Side-chain swaps in a minibinder against an LTXXQ motif family protein

The target was an LTXXQ motif family protein from Prevotella sp. ne3005.

Target sequence: MRGCLFQKVQRLVKRVLPFCLLTFLPLTASATEPQQFSPEKFQADMEQFITKEAQLTSEEVTKFFPLYREMQQKQRAVWNQMKDLGRNKPAEEAAIKQAVQKRDELELEQRRIIQTYHNKFFKVLPASKVYDVIIAETKFHRAAIRNWRGHQANKKHQPQK

Starting minibinder sequence: MSEKEEKLLLFAWILYRMFQYALEEIEEDDDDDDDDDEEAEEEAEEIYKDLMKLYEEWKKKNQ

Modelled complex:
Amino acid sequence: MRGCLFQKVQRLVKRVLPFCLLTFLPLTASATEPQQFSPEKFQADMEQFITKEAQLTSEEVTKFFPLYREMQQKQRAVWNQMKDLGRNKPAEEAAIKQAVQKRDELELEQRRIIQTYHNKFFKVLPASKVYDVIIAETKFHRAAIRNWRGHQANKKHQPQK
Amino acid sequence: MSEKEEKLLLFAWILYRMFQYALEEIEEDDDDDDDDDEEAEEEAEEIYKDLMKLYEEWKKKNQ
């Protein structure tokens, strides 16, 4: 049962790739600020949240976040390949098989990147704080989408006049 | 690749991650009422539509 929903939603995720620019800061949206030019603000807000939640010291911040950003860059590079791979279904059976196999390889590489960097985090943070960082990252993303959904729900209950 | 395109891809990545975390939360909050898959699918589709609406708003603003 849960597998069917997850598969359907993964297909939806592939289809939403072009829309990403406007969703990060629905409340604070300045009409004149280019949304694309604020990925640095989103990153800074996330790093500040993680620092607070995991109670990172100044020394830990200096050592940890360069590794964290490296992980993000590698995750993004693999995601970009997966996005490009899914653009066009090949015509021939052998090419279709190779595309499926390549997609599976890229998914494994994503998990390998995550594992590799979690192990590097243990070299610069206590294990307790590595756990807290992972949870804080999840909390930040969920809070961001909840805040944005809260504004969409207000729009639905308050029709535009 | 231009700086604008790089920032666009970075934003796409951030939305993709937010969507993944939201889907995982829906799956975790499925507290086994067993009626379940339909409500979760509706919530996931609503999130998807909201993300697409924000993208379309951005496209209009940049035309």
């Amino acid at each position: 049962m849960r597998g069917c929903l997850f598969q359907k939603v993964q297909r939806l995720v592939k289809r939403v790739l072009p829309f990403c620019l406007l969703t990060f800061l629905p409340l604070t949206a300045s009409a004149t600020e280019p949304q694309q030019f604020s990925p640095e603000k989103f990153q800074a807000d996330m790093e500040q949240f993680i620092t607070k939640e995991a109670q990172l010291t100044s020394e830990e911040v200096t050592k940890f976040f360069p590794l964290y950003r490296e992980m993000q860059q590698k995750q993004r590079a693999v995601w970009n390949q997966m996005k490009d791979l899914g653009r066009n279904k090949p015509a021939e059976e052998a090419a279709i098989k190779q595309a499926v196999q390549k997609r599976d390889e890229l998914e494994l590489e994503q998990r390998r990147i995550i594992q590799t960097y979690h192990n590097k985090f243990f070299k610069v943070l206590p294990a307790s704080k590595v756990y807290d960082v992972i949870i804080a990252e999840t909390k930040f993303h969920r809070a961001a989408i909840r805040n944005w959904r809260g504004h969409q729900a207000n729009k639905k209950h308050q029709p535009q006049k | 690749m231009s700086e604008k395109e790089e920032k666009l891809l970075l934003f796409a990545w951030i939305l993709y991650r937010m969507f993944q975390y939201a889907l995982e939360e829906i799956e975790e909050d499925d507290d086994d009422d067993d009626d379940d898959d339909e409500e979760a699918e509706e919530e996931a589709e609503e999130i998807y539509k909201d993300l697409m609406k924000l993208y379309e708003e951005w496209k209009k603003k940049n035309q």

Every structure and every effect reported here was a computed prediction, not a measurement.

1. The first round tried Asp37Phe in the binder's second helix, where the aspartate had no lasting contact with the target. Modelled in the complex, the variant seemed no different as a binder, and the starting design remained the baseline. The binder shifted, but the ring only grazed target Leu5, probably too lightly to matter.

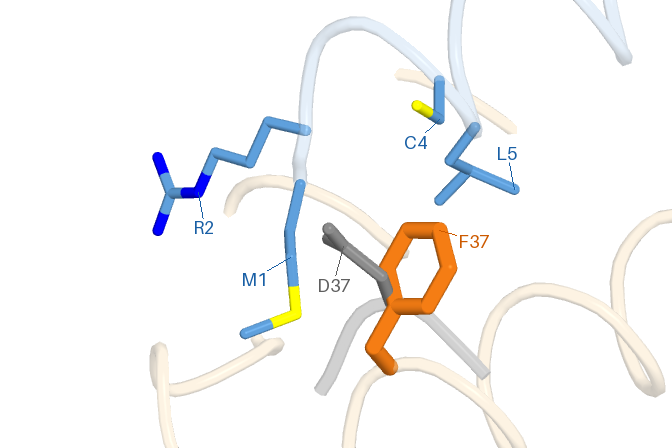
Asp37Phe, with the old side chain in gray, the new one in orange, and target residues including Cys4 and Leu5 in blue. In every panel, a dashed line is a polar contact in that particular model; the description keeps to bonds found in a majority of the models.

2. Leu15Glu replaced a first-helix leucine that rested against target Phe24. What it produced was far weaker predicted binding, and it was discarded. No reliable bound arrangement emerged, so new contacts could not be read. A likely cause was the cost of burying a charge against a nonpolar surface.

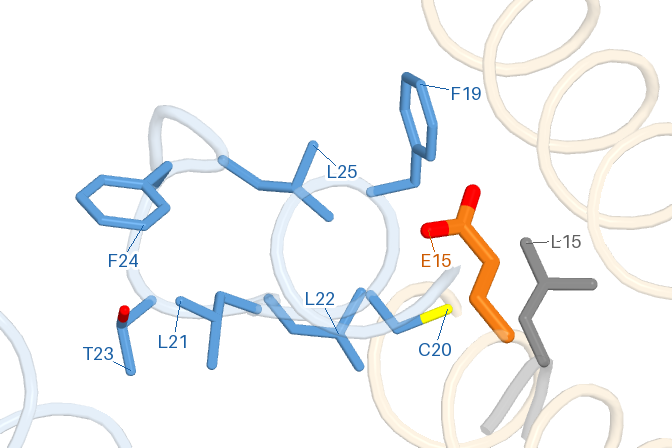
Leu15Glu beside the target stretch from Phe19 to Leu25.

3. Tyr16Phe removed the hydroxyl from a first-helix ring lying on target Trp79. Predicted binding was unchanged relative to the baseline, which stayed in place. The phenylalanine kept Trp79 and also met target Phe19, suggesting that the hydroxyl was dispensable.

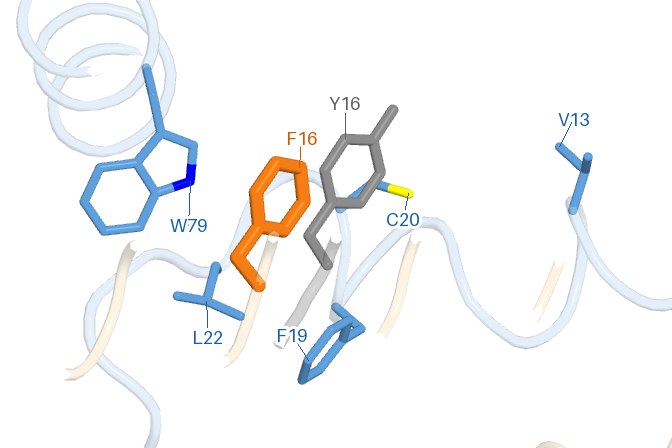
Tyr16Phe with target Val13, Phe19 and Trp79.

4. Leu10Ala shortened a first-helix side chain that touched target Pro39 and Arg76. The computed affinity held steady, and the swap was not kept. Alanine scarcely reached either partner, so the leucine's contacts apparently contributed little.

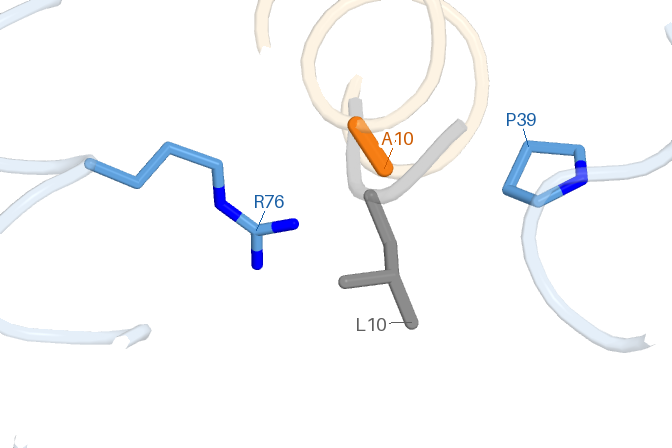
Leu10Ala with target Pro39 and Arg76.

5. Lys53Asn removed a second-helix positive charge that sat near another, target Lys155. The modelled interface bound no differently, and the lysine stayed. Asparagine brushed target Gln152. Any repulsion it relieved may have been mild, since flexible lysines can turn apart and water screens their charges.

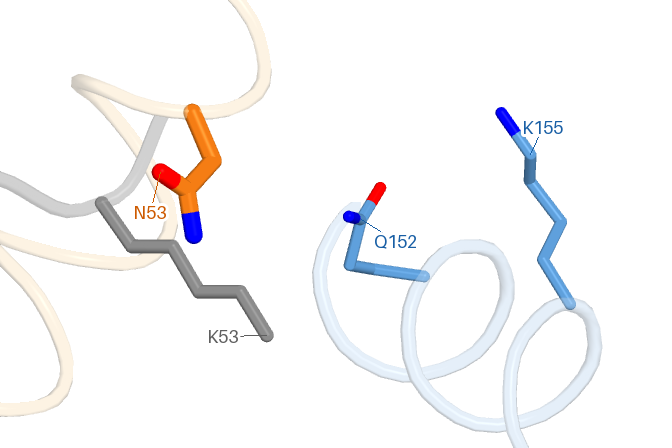
Lys53Asn with target Gln152 and Lys155.

6. Met18Leu changed a first-helix residue that leaned on target Phe42. Modelled with the target, the variant seemed a stronger binder and became the baseline. Leucine lay against target His141, Ile145 and Trp148. Elsewhere, binder Tyr55 gained a hydrogen bond to the backbone of target Phe24, while binder Tyr21 lost one to target Arg142. The shorter, less flexible leucine plausibly fitted the target helix bearing His141 more snugly.

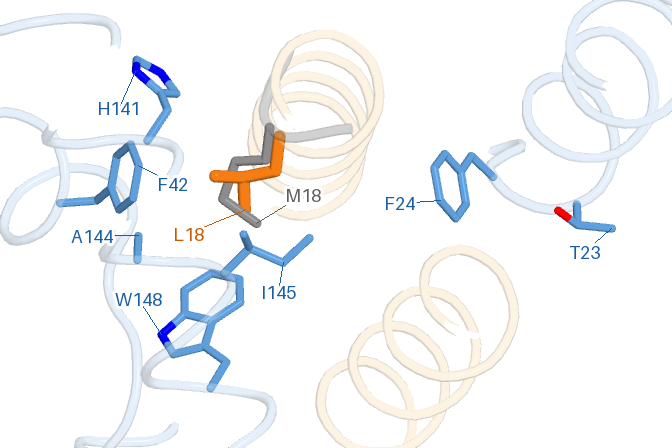
Met18Leu among target Phe42, His141, Ile145 and Trp148.

7. Ile14Phe enlarged a first-helix residue nestled among target Phe37, Pro39 and Phe42. The result was unaltered predicted binding, and isoleucine was retained. The ring kept Pro39 and Phe42 but lost Phe37, while binder Trp58 also reached Pro39. The gains and losses may have cancelled.

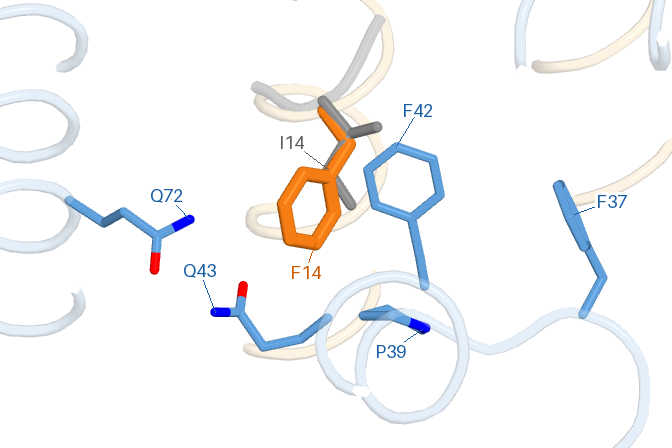
Ile14Phe with target Phe37, Pro39 and Phe42.

8. Glu25Ile replaced a first-helix glutamate that lay along target Arg142 and formed a salt bridge with target Arg146. Predicted binding improved relative to the baseline, and the swap was carried forward. Isoleucine contacted both arginines as well as target Ile145 and Arg149. As the binder resettled, its Ala22 met Ile145 and its Asp29 paired with Arg149, though its Lys4 and Met52 lost contacts. Arginines have hydrocarbon stems, and covering these together with Ile145 probably outweighed the lost ion pair.

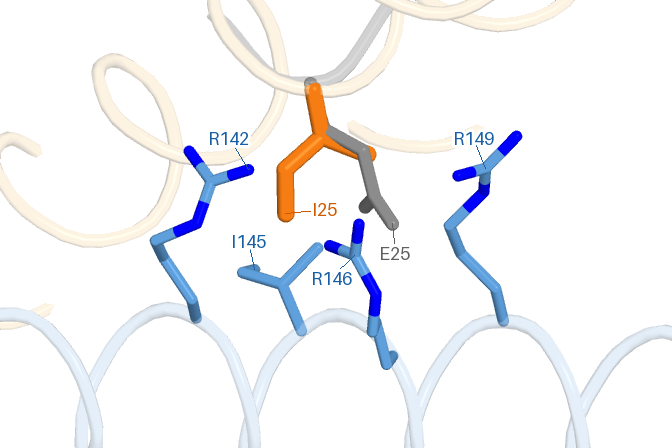
Glu25Ile with target Arg142, Ile145, Arg146 and Arg149, the old binder superimposed on the new pose.

9. Glu42Ile and Glu57Asp were made together in the second helix, where Glu42 had no regular target partner and Glu57 only skimmed target Gln36. The expected affinity held steady, and neither was kept. Ile42 likewise found no partner, and Asp57 just reached target Thr32, consistent with both lying outside the core of the interface.

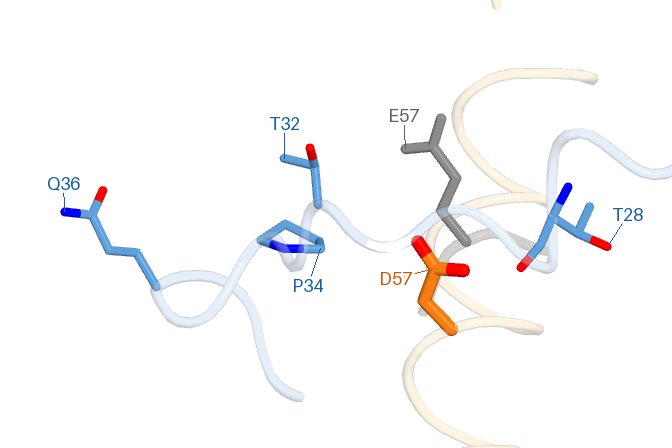
Glu57Asp with target Thr32, Pro34 and Gln36.

10. Ala12Trp put a large ring where a first-helix methyl group had met target Trp79. The modelled interface bound worse, and alanine stayed. The tryptophan still touched only Trp79, and the binder moved, its Glu28 gaining a salt bridge to target Arg146. The contacts did not explain the decline, though the bulk may have disturbed a close fit.

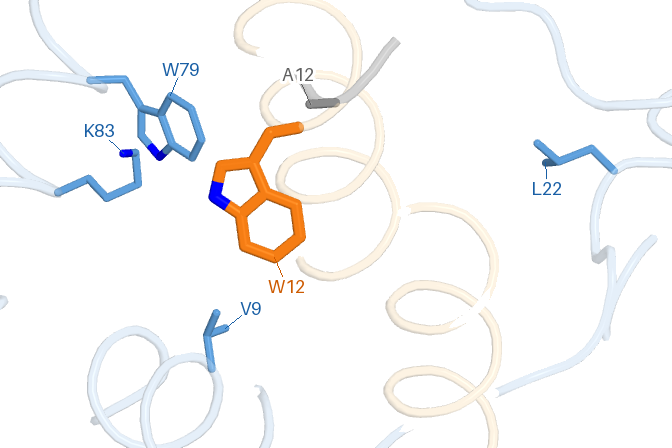
Ala12Trp with target Trp79 and Lys83.

11. Glu42Asp and Glu43Asp shortened two second-helix acids, the first without a stable target contact and the second in a salt bridge with target Arg149. In the model, this variant seemed a weaker binder and was set aside. Asp42 remained free, Asp43 hardly reached Arg149, and binder Tyr21 and Glu24 lost contacts with target Arg142. Lost reach at position 43 was the likelier cause, although neither swap was tried alone.

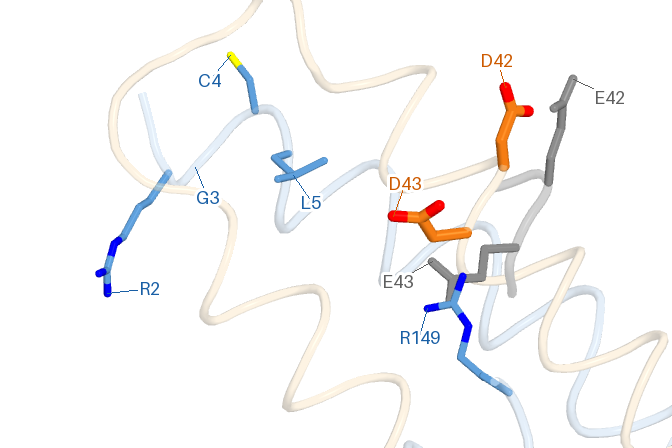
Glu42Asp and Glu43Asp with target Arg2 to Leu5 and Arg149.

12. Leu9His altered a first-helix leucine that covered target Trp79 and Asn80. What it produced was weaker predicted binding, so the baseline stood. Histidine made only glancing contact with those two and target Arg76, and binder Tyr21 slipped off target Arg142. The flat, polar ring probably covered this patch less well than leucine.

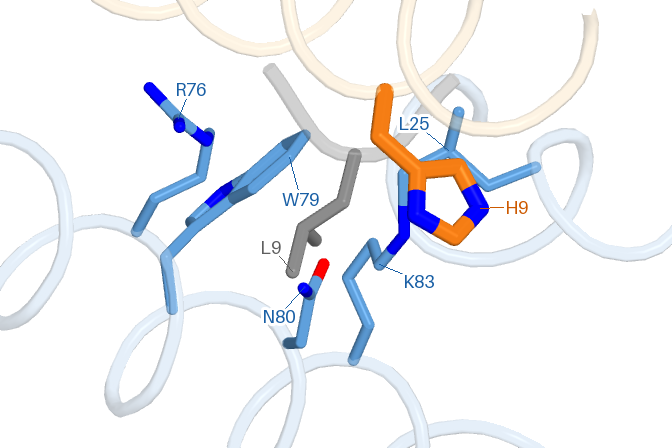
Leu9His with target Arg76, Trp79 and Asn80.

13. Lys61Tyr changed a residue near the end of the second helix that lightly touched target Ser30, Thr32 and Gln36. Computed binding weakened relative to the baseline, and the swap was dropped. Tyrosine found no consistent partner. The binder shifted, parting its Tyr21, Ala22 and Asp29 from target Arg142, Ile145 and Arg149, respectively, so the harm may have been indirect.

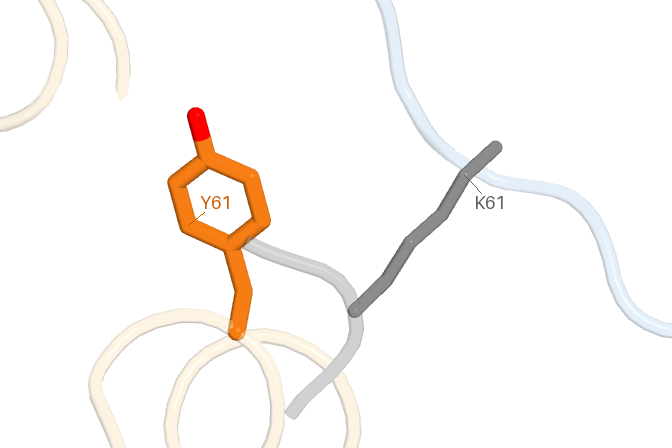
Lys61Tyr, with the old binder superimposed on the new pose and no target residue near enough to draw.

14. Lys4Gln and Ile14Phe were combined in the first helix. Lys4 had grazed target Leu27, while Ile14 now sat against target Pro39, Phe42 and Gln43. The predicted affinity declined, and both were rejected. Gln4 made no lasting contact, whereas Phe14 kept all three partners and added target Met46. Ile14Phe had been neutral in round 7, but on an earlier baseline, so neither the contacts nor that comparison settled which swap was responsible.

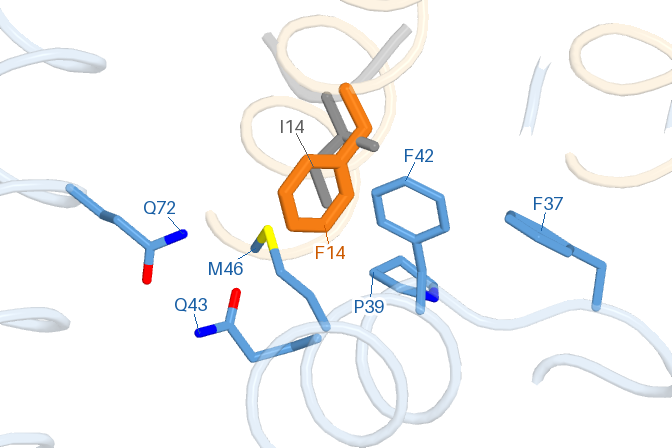
Ile14Phe with target Pro39, Phe42, Gln43 and Met46.

15. Leu18Ile moved the branch point of the first-helix leucine, which now spanned target Phe42, His141 and Ile145. The interface was predicted to bind worse, and leucine remained. Isoleucine held only Phe42, and binder Tyr21 again lost target Arg142. Since methionine and isoleucine both trailed leucine, shape seemed to matter here beyond hydrophobicity alone.

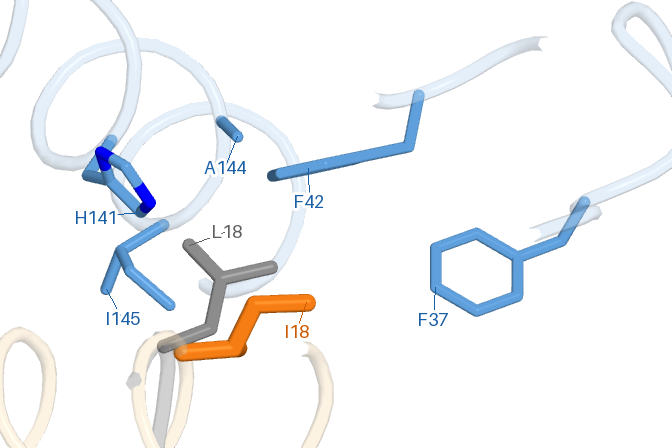
Leu18Ile with target Phe42, His141 and Ile145.

16. Tyr21Glu exchanged a first-helix ring lying across target Thr138, His141 and Arg142 for an acid. In the modelled complex, the variant seemed a weaker binder and was not adopted. Glutamate kept His141 and Arg142 and formed a salt bridge with the latter, but Thr138 was lost, as was the bridge from binder Glu24 to Arg142. One ion pair had apparently just replaced another, at the cost of the ring's broad surface.

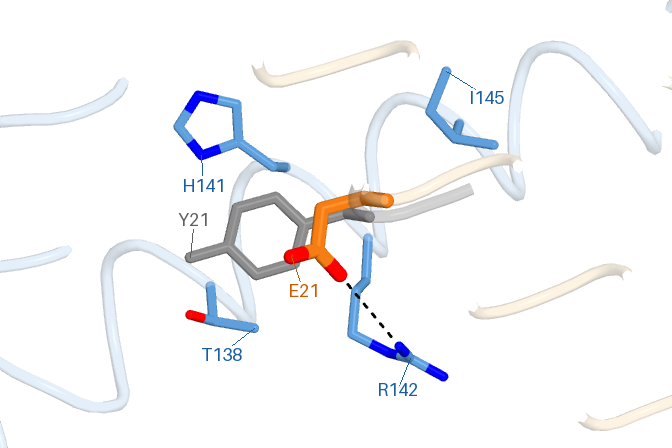
Tyr21Glu with target Thr138, His141 and Arg142.

17. Phe11Ala removed a first-helix ring that rested on target Pro39. It produced tighter predicted binding and entered the baseline. Alanine still touched Pro39, and in the adjusted complex binder Leu15 and Trp58 reached target Phe37, while binder Phe19 met target Val16. The smaller residue probably made room for these other nonpolar groups to settle against the target.

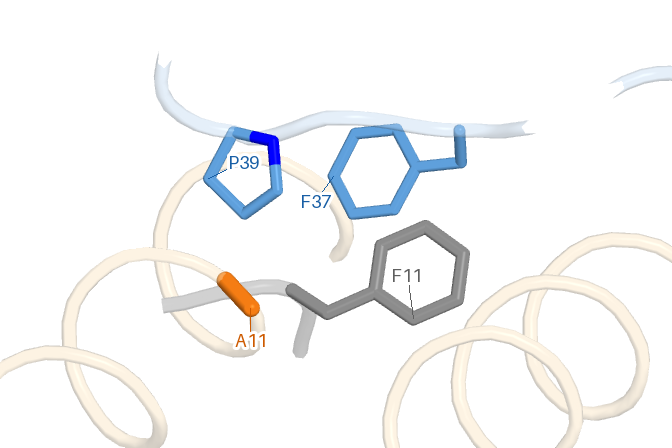
Phe11Ala with target Phe37 and Pro39.

18. Leu8Tyr and Leu10Met came together in the first helix. Leu8 had no persistent target contact, and Leu10 lay against target Pro39, Gln43 and Arg76. Predicted binding improved over the baseline, and both were carried forward. Tyr8 remained unengaged and Met10 kept the same partners, while binder Trp13 and Ile14 lost target Gln72 and Gln43, respectively. The contacts offered no clear reason for the gain, and neither swap could be credited alone.

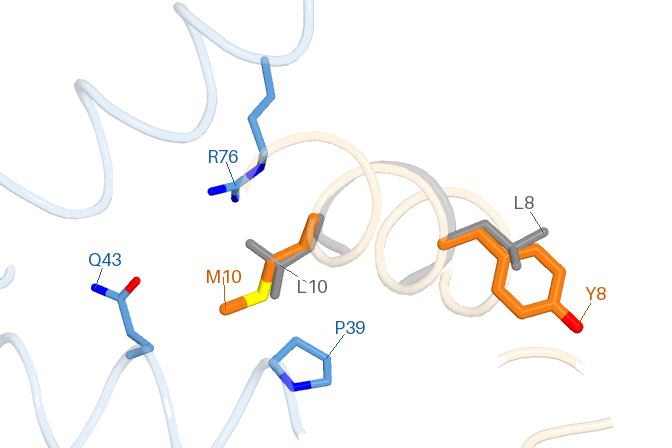
Leu8Tyr and Leu10Met with target Pro39, Gln43 and Arg76.

19. Ala11Ser and Ala12Leu changed adjacent first-helix alanines, the former against target Phe37 and Pro39, the latter against target Trp79. The computed affinity declined sharply, and both alanines stayed. Ser11 kept only Phe37, and Leu12 still met Trp79. Despite new contacts by its Lys7 and Tyr8, the binder lost others, including that of its Leu15 with target Phe37. A hydroxyl in a nonpolar site, crowding like that suspected for Ala12Trp, or both could have been responsible.

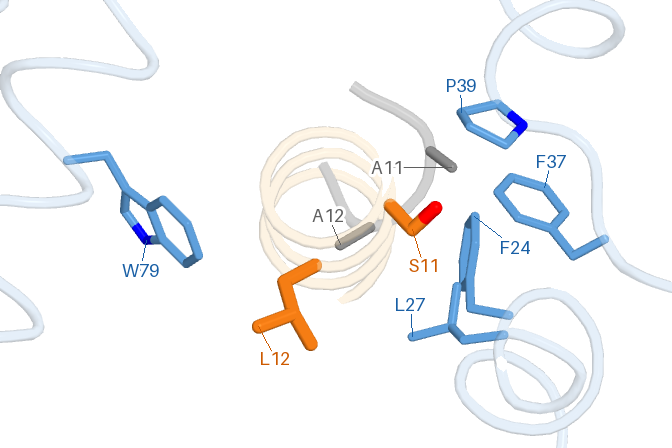
Ala11Ser and Ala12Leu with target Phe37, Pro39 and Trp79.

The best design was the baseline from round 18, which carried Leu8Tyr, Leu10Met, Phe11Ala, Met18Leu and Glu25Ile. Its interface was modelled with confidence, and it was predicted to bind far better than the starting design.

Final minibinder sequence: MSEKEEKYLMAAWILYRLFQYALEIIEEDDDDDDDDDEEAEEEAEEIYKDLMKLYEEWKKKNQ

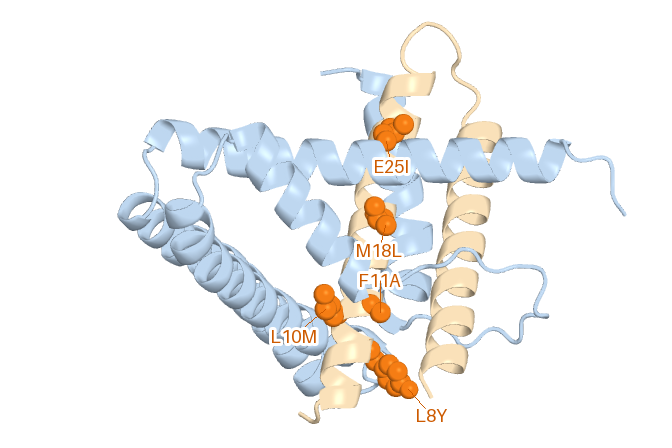
The whole final complex, with the target in pale blue, the binder in pale orange and the side chains that differ from the start as orange spheres.

The predictions favored a largely nonpolar first helix with side chains sized to each site. Alanine suited binder position 11, against target Phe37 and Pro39, and position 12, against target Trp79. Leucine suited position 9 beside target Trp79, position 15 on target Phe37, and position 18 among target Phe42, His141 and Ile145. Around target Arg142, tyrosine at 21 and isoleucine at 25 were preferred to glutamates, even though those formed salt bridges. Either tyrosine or phenylalanine served at 16, while binder Tyr8 and Met10 were supported only as a pair.

Around this core, the final model placed binder Trp13 on target Trp79, binder Trp58 on target Phe37 and Pro39, and binder Ile47, Leu51 and Leu54 around target Trp148, although none of these was varied. Binder acids paired with the target's arginines and lysines, and position 43 appeared to need glutamate's length to reach target Arg149. The predictions argued against charge at binder position 15, histidine at 9, bulk at 11 or 12, isoleucine at 18 and tyrosine at 61. They also counselled watching the contact between binder Tyr21 and target Arg142, whose loss repeatedly accompanied weaker predicted binding.